# Fitting a minibinder to a bacterial transcriptional regulator

The surface this binder covers is mostly helical and rich in leucine, with a few charged side chains among the greasy ones. It belongs to a bacterial transcriptional regulator, or possibly one domain of it.

Target sequence: MTDAELFRALGNDRRLQILAWLKDPTAHFPPQRDGDLIEDGVCGQLIAEKLGINASTLSEHMRVLQGCGLVIAKRIKQWTFYRRNGERLQALASIVGGI

Starting binder, 79 residues: DKIKEKLKKELFKELDRRKELVKKRGKRKGENAEEKLKKIKIAKKILELADVSEEIYKETLKEIKKKNKKLEEELEEEQ

This is the structural model for those sequences.
């Protein structure tokens, strides 16, 4: 992953907020009828509603985060669920010593 | 956990120190420090978002302290 892609992904307050919520989704989102908050992730609609943005704008944010490997998307029926890639974030933290 | 919080505080302090040392070297050598400063900013965001183990904090802190000491010594020698 390039520094430019990482900077773009982490250089947006909304995307940082999404990642922070996904670190502890049960603290920030209600139980879902479809998909488990921890195993499957948070439904995109719930994230968009909490941010006050439309579905198209959320999809753009999530595409950036997925492109860097920071978020994992899972489709169940017509709904897309997002969870944090904790292993990817931990791996990135270990290269911090290289700066 | 008290140990991880202490290590996190020390690491952020060393990253701030590295930011200042990188700026100082850029000014003295007429180099563009912008990429290095961006990497430090990203590193802080990663550390805030990741669930970092005590071992990673210790290893990262040791590496940054070593690099800061080296850069500081280089700046003192290039008077």
């Amino acid at each position: 992953m390039t520094d430019a892609e990482l900077f773009r992904a982490l250089g947006n307050d909304r995307r940082l907020q999404i990642l922070a919520w996904l670190k502890d989704p049960t603290a920030h989102f209600p139980p879902q009828r479809d998909g488990d908050l921890i195993e499957d992730g948070v439904c995109g609609q719930l994230i968009a509603e909490k941010l006050g943005i439309n579905a198209s704008t959320l999809s753009e944010h999530m595409r950036v985060l997925q492109g860097c490997g920071l978020v994992i998307a899972k489709r169940i029926k017509q709904w897309t669920f997002y969870r944090r890639n904790g292993e990817r974030l931990q791996a990135l933290a270990s290269i911090v010593g290289g700066i | 956990d008290k140990i991880k919080e202490k290590l996190k505080k020390e690491l952020f302090k060393e990253l701030d120190r590295r930011k200042e040392l990188v700026k100082k070297r850029g000014k003295r050598k007429g180099e563009n420090a912008e990429e290095k400063l961006k990497k430090i900013k990203i590193a802080k965001k990663i550390l805030e978002l990741a669930d970092v183990s005590e071992e990673i904090y210790k290893e990262t802190l040791k590496e940054i302290k070593k690099k800061n000491k080296k850069l500081e010594e280089e700046l003192e020698e290039e008077q």

Every structure and outcome here is computed, and nothing has been measured. Each candidate is built from the incumbent, the best design so far, and compared with it.

## K39L and E48I

Would K39L with E48I be a step backward for this binder?

Prediction: no, more like standing still. In the binder's second helix, L39 gives up lysine's salt bridge to target D3 but adds packing against F7, while I48 makes a backbone hydrogen bond to target K23. These changes may offset each other. The starting design remains the incumbent.

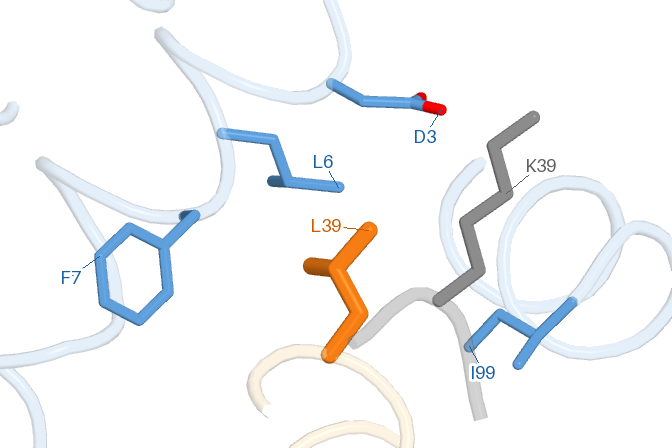
K39L near target D3, L6, F7 and I99, with the old side chain gray, the new one orange and target residues blue. These views use one predicted model apiece and draw its polar contacts as dashes; the description keeps to bonds found in a majority of the models.

## I42E and L49H

Can the I42E and L49H candidate out-bind the incumbent?

Prediction: no, it falls short, and no reliable bound structure emerges. Both sites lie in helix 2, where I42 rests on target L6, F7 and L10, and L49 on L19 and A20. Polar groups probably suit these oily patches poorly.

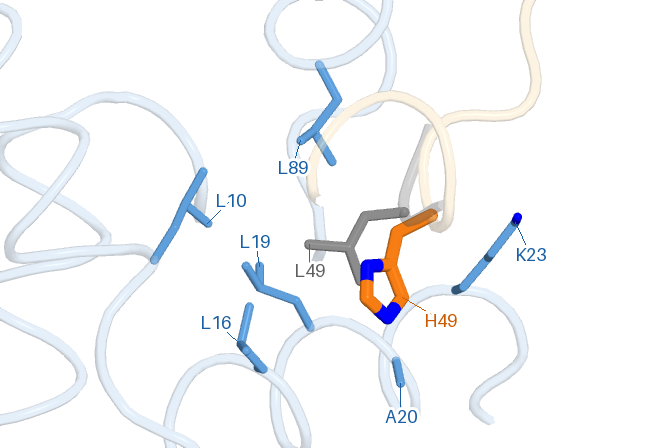
L49H, laid onto the earlier design's pose, near target L16, L19 and A20.

## I42V and L47A

Do I42V and L47A make the binder less effective?

Prediction: yes, less effective, with no dependable placement on the target. Both replacements stay hydrophobic but shrink, plausibly loosening the fit against target F7 and its neighbours at position 42, and against V96 at 47.

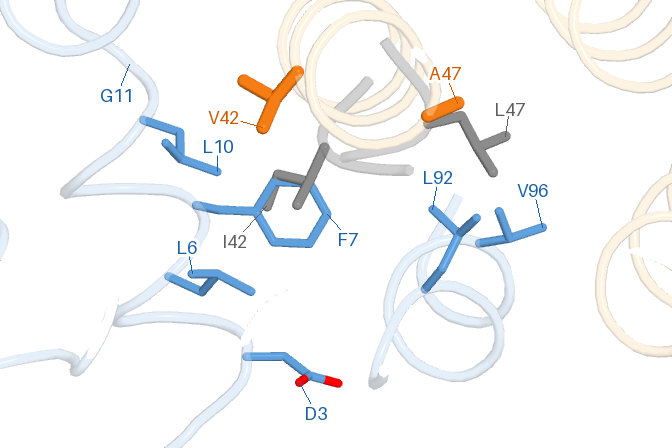
I42V and L47A near target L6, F7, L10 and V96.

## R18K and L49A

Would R18K with L49A be a step backward?

Prediction: no, binding holds steady. In helix 1, K18 preserves arginine's hydrogen bond to the backbone of target I99. A49 only grazes target L19 and A20, while binder K45 gains a salt bridge to target D13. Leucine's bulk seems dispensable here, but the incumbent stays.

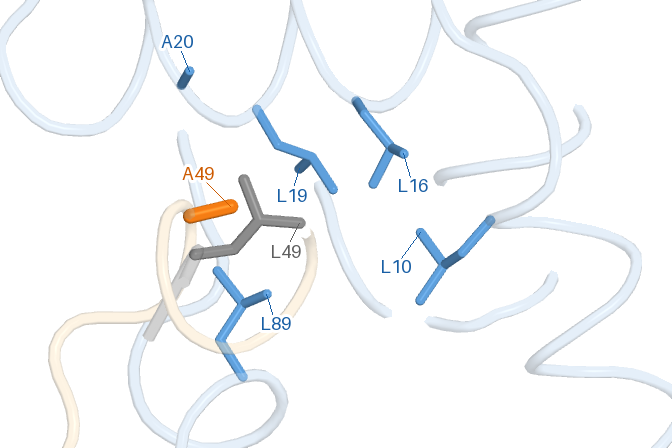
L49A near target L16, L19 and A20.

## A50S and T60W

Can A50S with T60W out-bind the incumbent?

Prediction: no, it does worse and finds no convincing pose. The binder's loop residue A50 sits against target L89, and T60, in helix 3, against V96. Serine's polarity or tryptophan's bulk could be responsible.

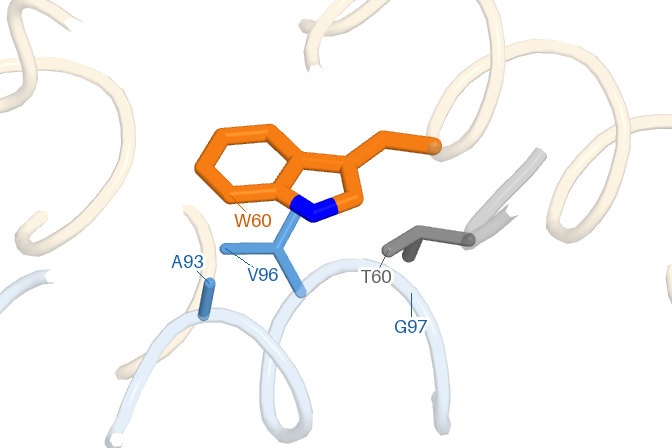
T60W near target A93, V96 and G97.

## L49E and S53M

Do L49E and S53M make the binder less effective?

Prediction: yes, and its position on the target becomes uncertain. S53, in the loop, only brushes target Q90. The likelier cause is glutamate's charge beside target L19 and A20, though it is not tested alone.

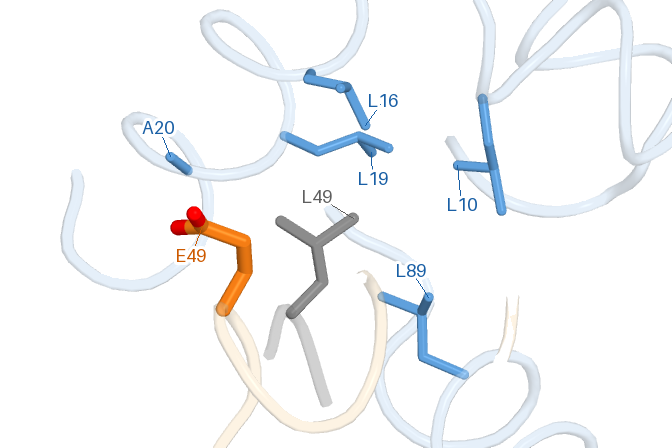
L49E, laid onto the earlier design's pose, near target L16, L19 and A20.

## I42M and E63Q

Would I42M with E63Q be a step backward?

Prediction: no, a step forward. M42 covers the same target L6, F7 and L10, and Q63, in helix 3, still meets G97, so the contacts say little about why. Methionine's flexibility may help, as may removing a negative charge near the end of the target chain. Both replacements enter the incumbent.

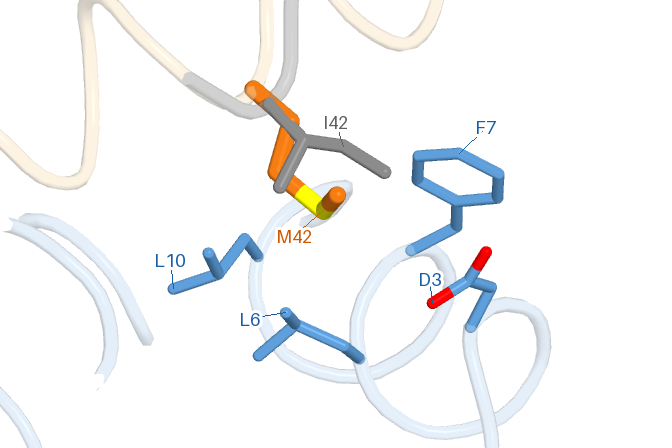
I42M near target L6, F7 and L10.

## E35Y and T60N

Can E35Y with T60N out-bind the incumbent?

Prediction: yes, by a wide margin. In helix 2, E35 holds a negative charge close to target D3, which is also negative. Tyrosine instead hydrogen-bonds to D3 and packs against it and F7.

Meanwhile T60, by now only skimming the target, gives way to an asparagine that hydrogen-bonds to the backbone of target A93, V96 and G97. Helix ends expose backbone groups that an amide can satisfy. Either replacement could drive the gain, and both carry forward.

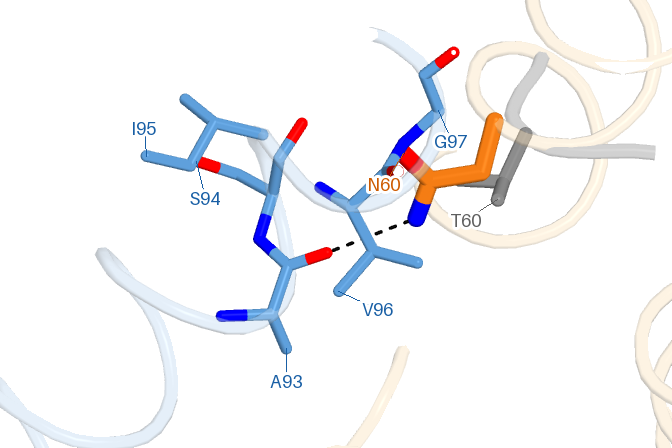
T60N near target A93, V96 and G97.

## K38I and K39M

Do K38I and K39M make the binder less effective?

Prediction: no, about equally effective. In helix 2, I38 leans on target F7 as lysine does. M39 loses the salt bridge to target D3 but touches F7 and I99, again suggesting that nonpolar contact can substitute for charge there. Neither is kept.

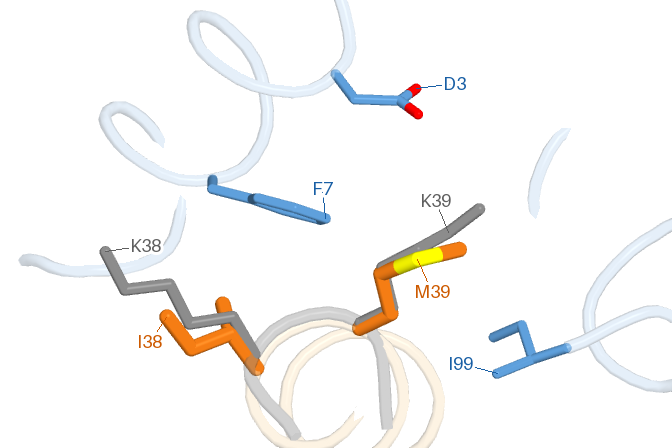
K39M and K38I near target D3, F7 and I99.

## A43G and E48R

Would A43G with E48R be a step backward?

Prediction: no, binding improves. G43 largely gives up alanine's contact with target V96, while binder I64 gains packing and a backbone hydrogen bond with target G97. Perhaps the missing methyl lets helix 3 settle closer. R48 keeps the backbone bond to target K23, so any benefit from it is unexplained. This becomes the incumbent.

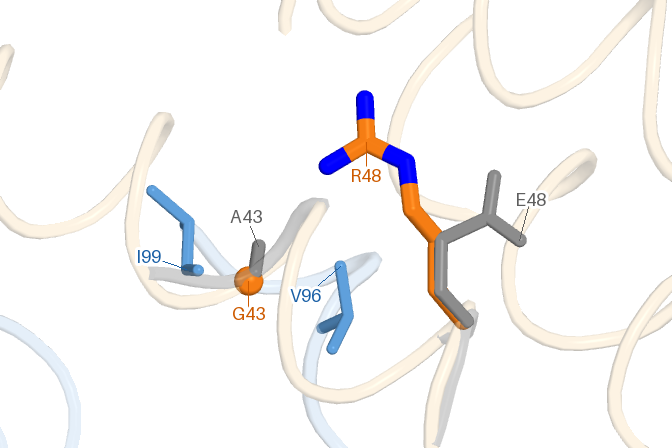
A43G and E48R, with target V96 and I99.

## K38R and S53P

Can K38R with S53P out-bind the incumbent?

Prediction: no, it ties. Arginine takes over lysine's contact with target F7. P53 adds packing on target Q90, while binder N60 loses its bond to the V96 backbone, possibly an even trade. The incumbent stands.

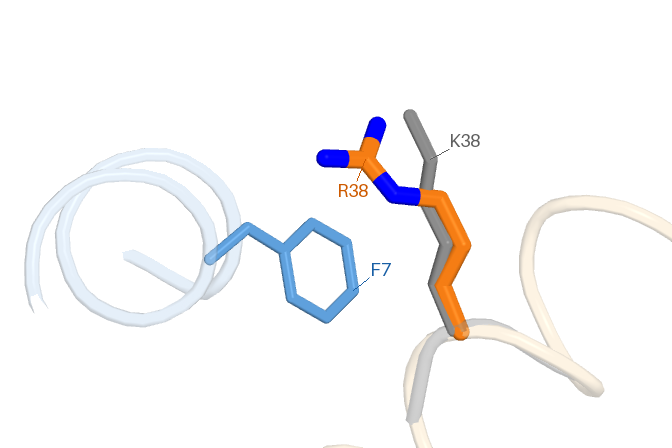
K38R beside target F7.

## L15F and G43A

Do L15F and G43A make the binder less effective?

Prediction: yes, less effective. F15, in helix 1, touches target V96 as leucine does, and the restored alanine touches it too. Binder I64 loses its hold on target G97. Crowding around V96 would fit, though either replacement might cause it.

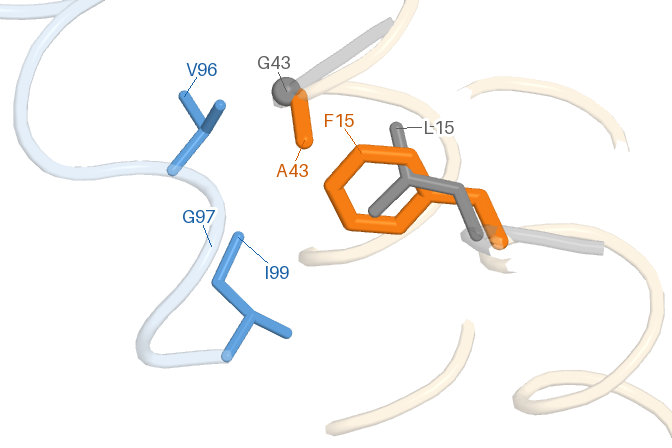
L15F and G43A near target V96, G97 and I99.

## K38R and K45D

Would K38R with K45D be a step backward?

Prediction: no, little changes. R38 again meets target F7. In helix 2, D45 retains contact with target L16 but loses lysine's packing and hydrogen bond at L10, which binder M42 now touches. That lysine appears replaceable, although it stays in the incumbent.

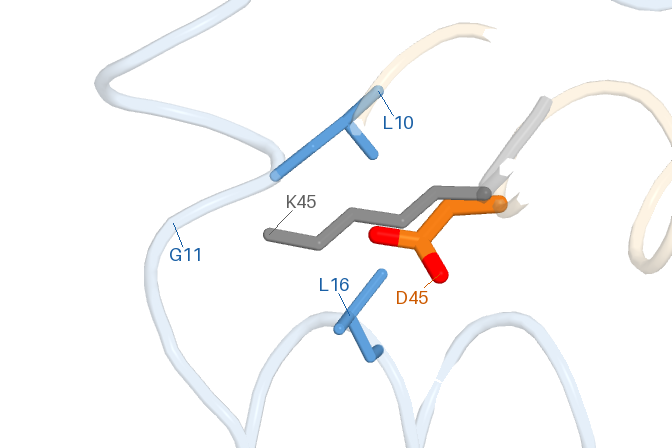
K45D near target L10, G11 and L16.

## K39N and V52E

Can K39N with V52E out-bind the incumbent?

Prediction: no, it falls far short. N39 loses both the salt bridge to target D3 and the packing on F7, whereas leucine and methionine at least supply the packing. In the loop, E52 presses against target Q90 and A93, and neighbouring D51 loses its salt bridge to target R84. Both sites may contribute.

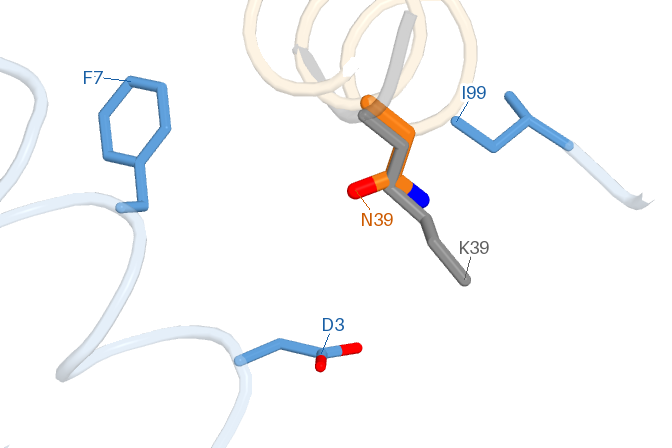
K39N near target D3, F7 and I99.

## L49F and D51H

Do L49F and D51H make the binder less effective?

Prediction: yes, binding weakens. F49 reaches further, adding target L16 and L89. But H51 exchanges the loop's salt bridge to target R84 for a hydrogen bond, and binder A50 loses its backbone bond to target K23. The extra packing apparently fails to compensate, or the ring itself crowds the site.

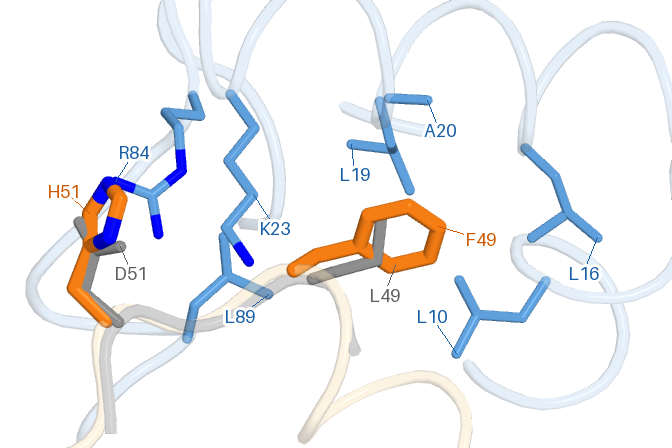
L49F and D51H near target L16, L19, A20, R84 and L89.

## N60H and I64T

Would N60H with I64T be a step backward?

Prediction: yes, a large one. H60 rests on target V96 without asparagine's backbone hydrogen bonds, and T64 has no lasting contact where isoleucine meets G97. Helix 3 probably loses much of its grip.

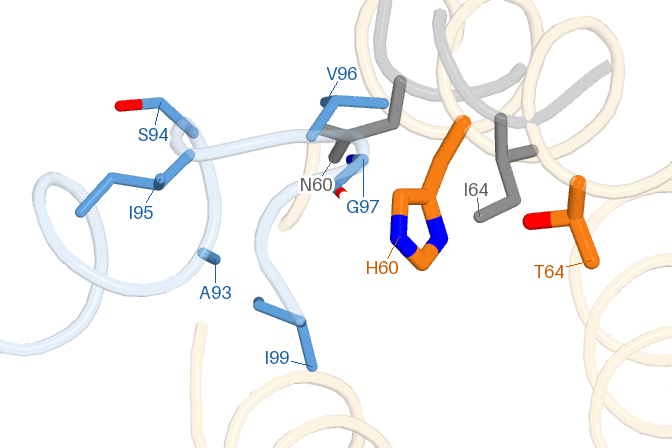
N60H and I64T near target A93, V96 and G97.

## Y35N and I64P

Can Y35N with I64P out-bind the incumbent?

Prediction: no, it is far worse, with no trustworthy pose. Asparagine lacks the ring and reach that tyrosine brings to target F7 and D3. Proline tends to disrupt helices and has no backbone NH to donate, a likely liability opposite target G97.

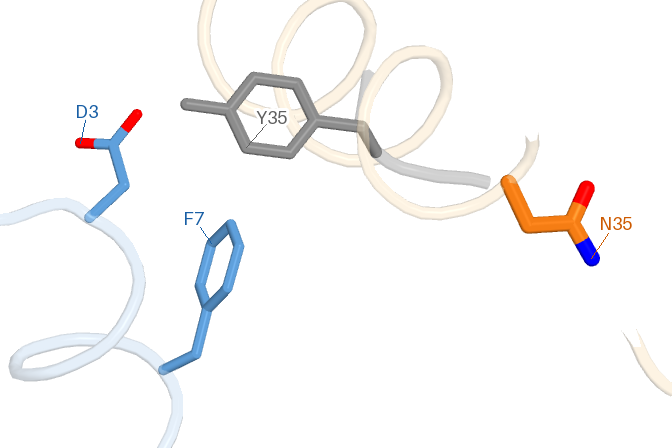
Y35N, laid onto the earlier design's pose, near target D3 and F7.

## What this target wants

The best design carries E35Y, I42M, A43G, E48R, T60N and E63Q. It has a confidently modelled interface and is predicted to bind far better than the start.

Final sequence: DKIKEKLKKELFKELDRRKELVKKRGKRKGENAEYKLKKIKMGKKILRLADVSEEIYKENLKQIKKKNKKLEEELEEEQ

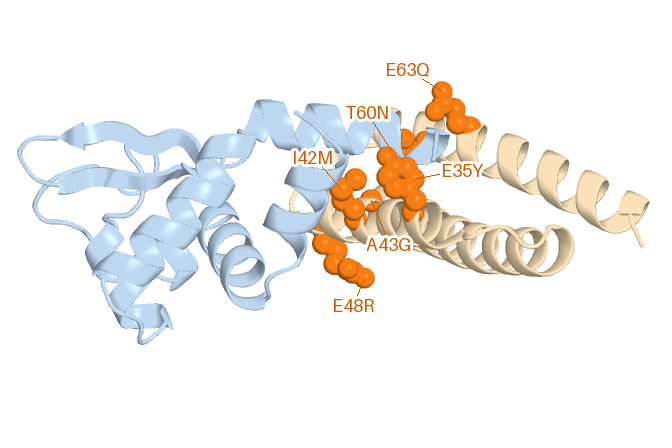
The final complex, with the target pale blue, the binder pale orange and side chains that differ from the start as orange spheres.

The predictions favor a hydrophobic face on helix 2: methionine at 42 against target L6 and F7, I46 against L10, L92 and A93, and L47 against V96. Binder position 49 accepts leucine or alanine. Near target D3 and F7, they favor tyrosine at 35 and lysine or a sizeable nonpolar side chain at 39.

At the target's far end, they favor asparagine at 60 bonding to exposed backbone, Q63 and I64 beside target G97, and glycine at 43 leaving room. In the loop, binder D51 pairs with target R84. Binder positions 38 and 45 look more forgiving.

Replacements come in pairs, so individual credit and blame remain inferences. Still, the predictions argue against negative charge facing target D3, polar groups at binder 42 or 49, shrinking 42 and 47 together, bulky rings at 60, and threonine or proline at 64.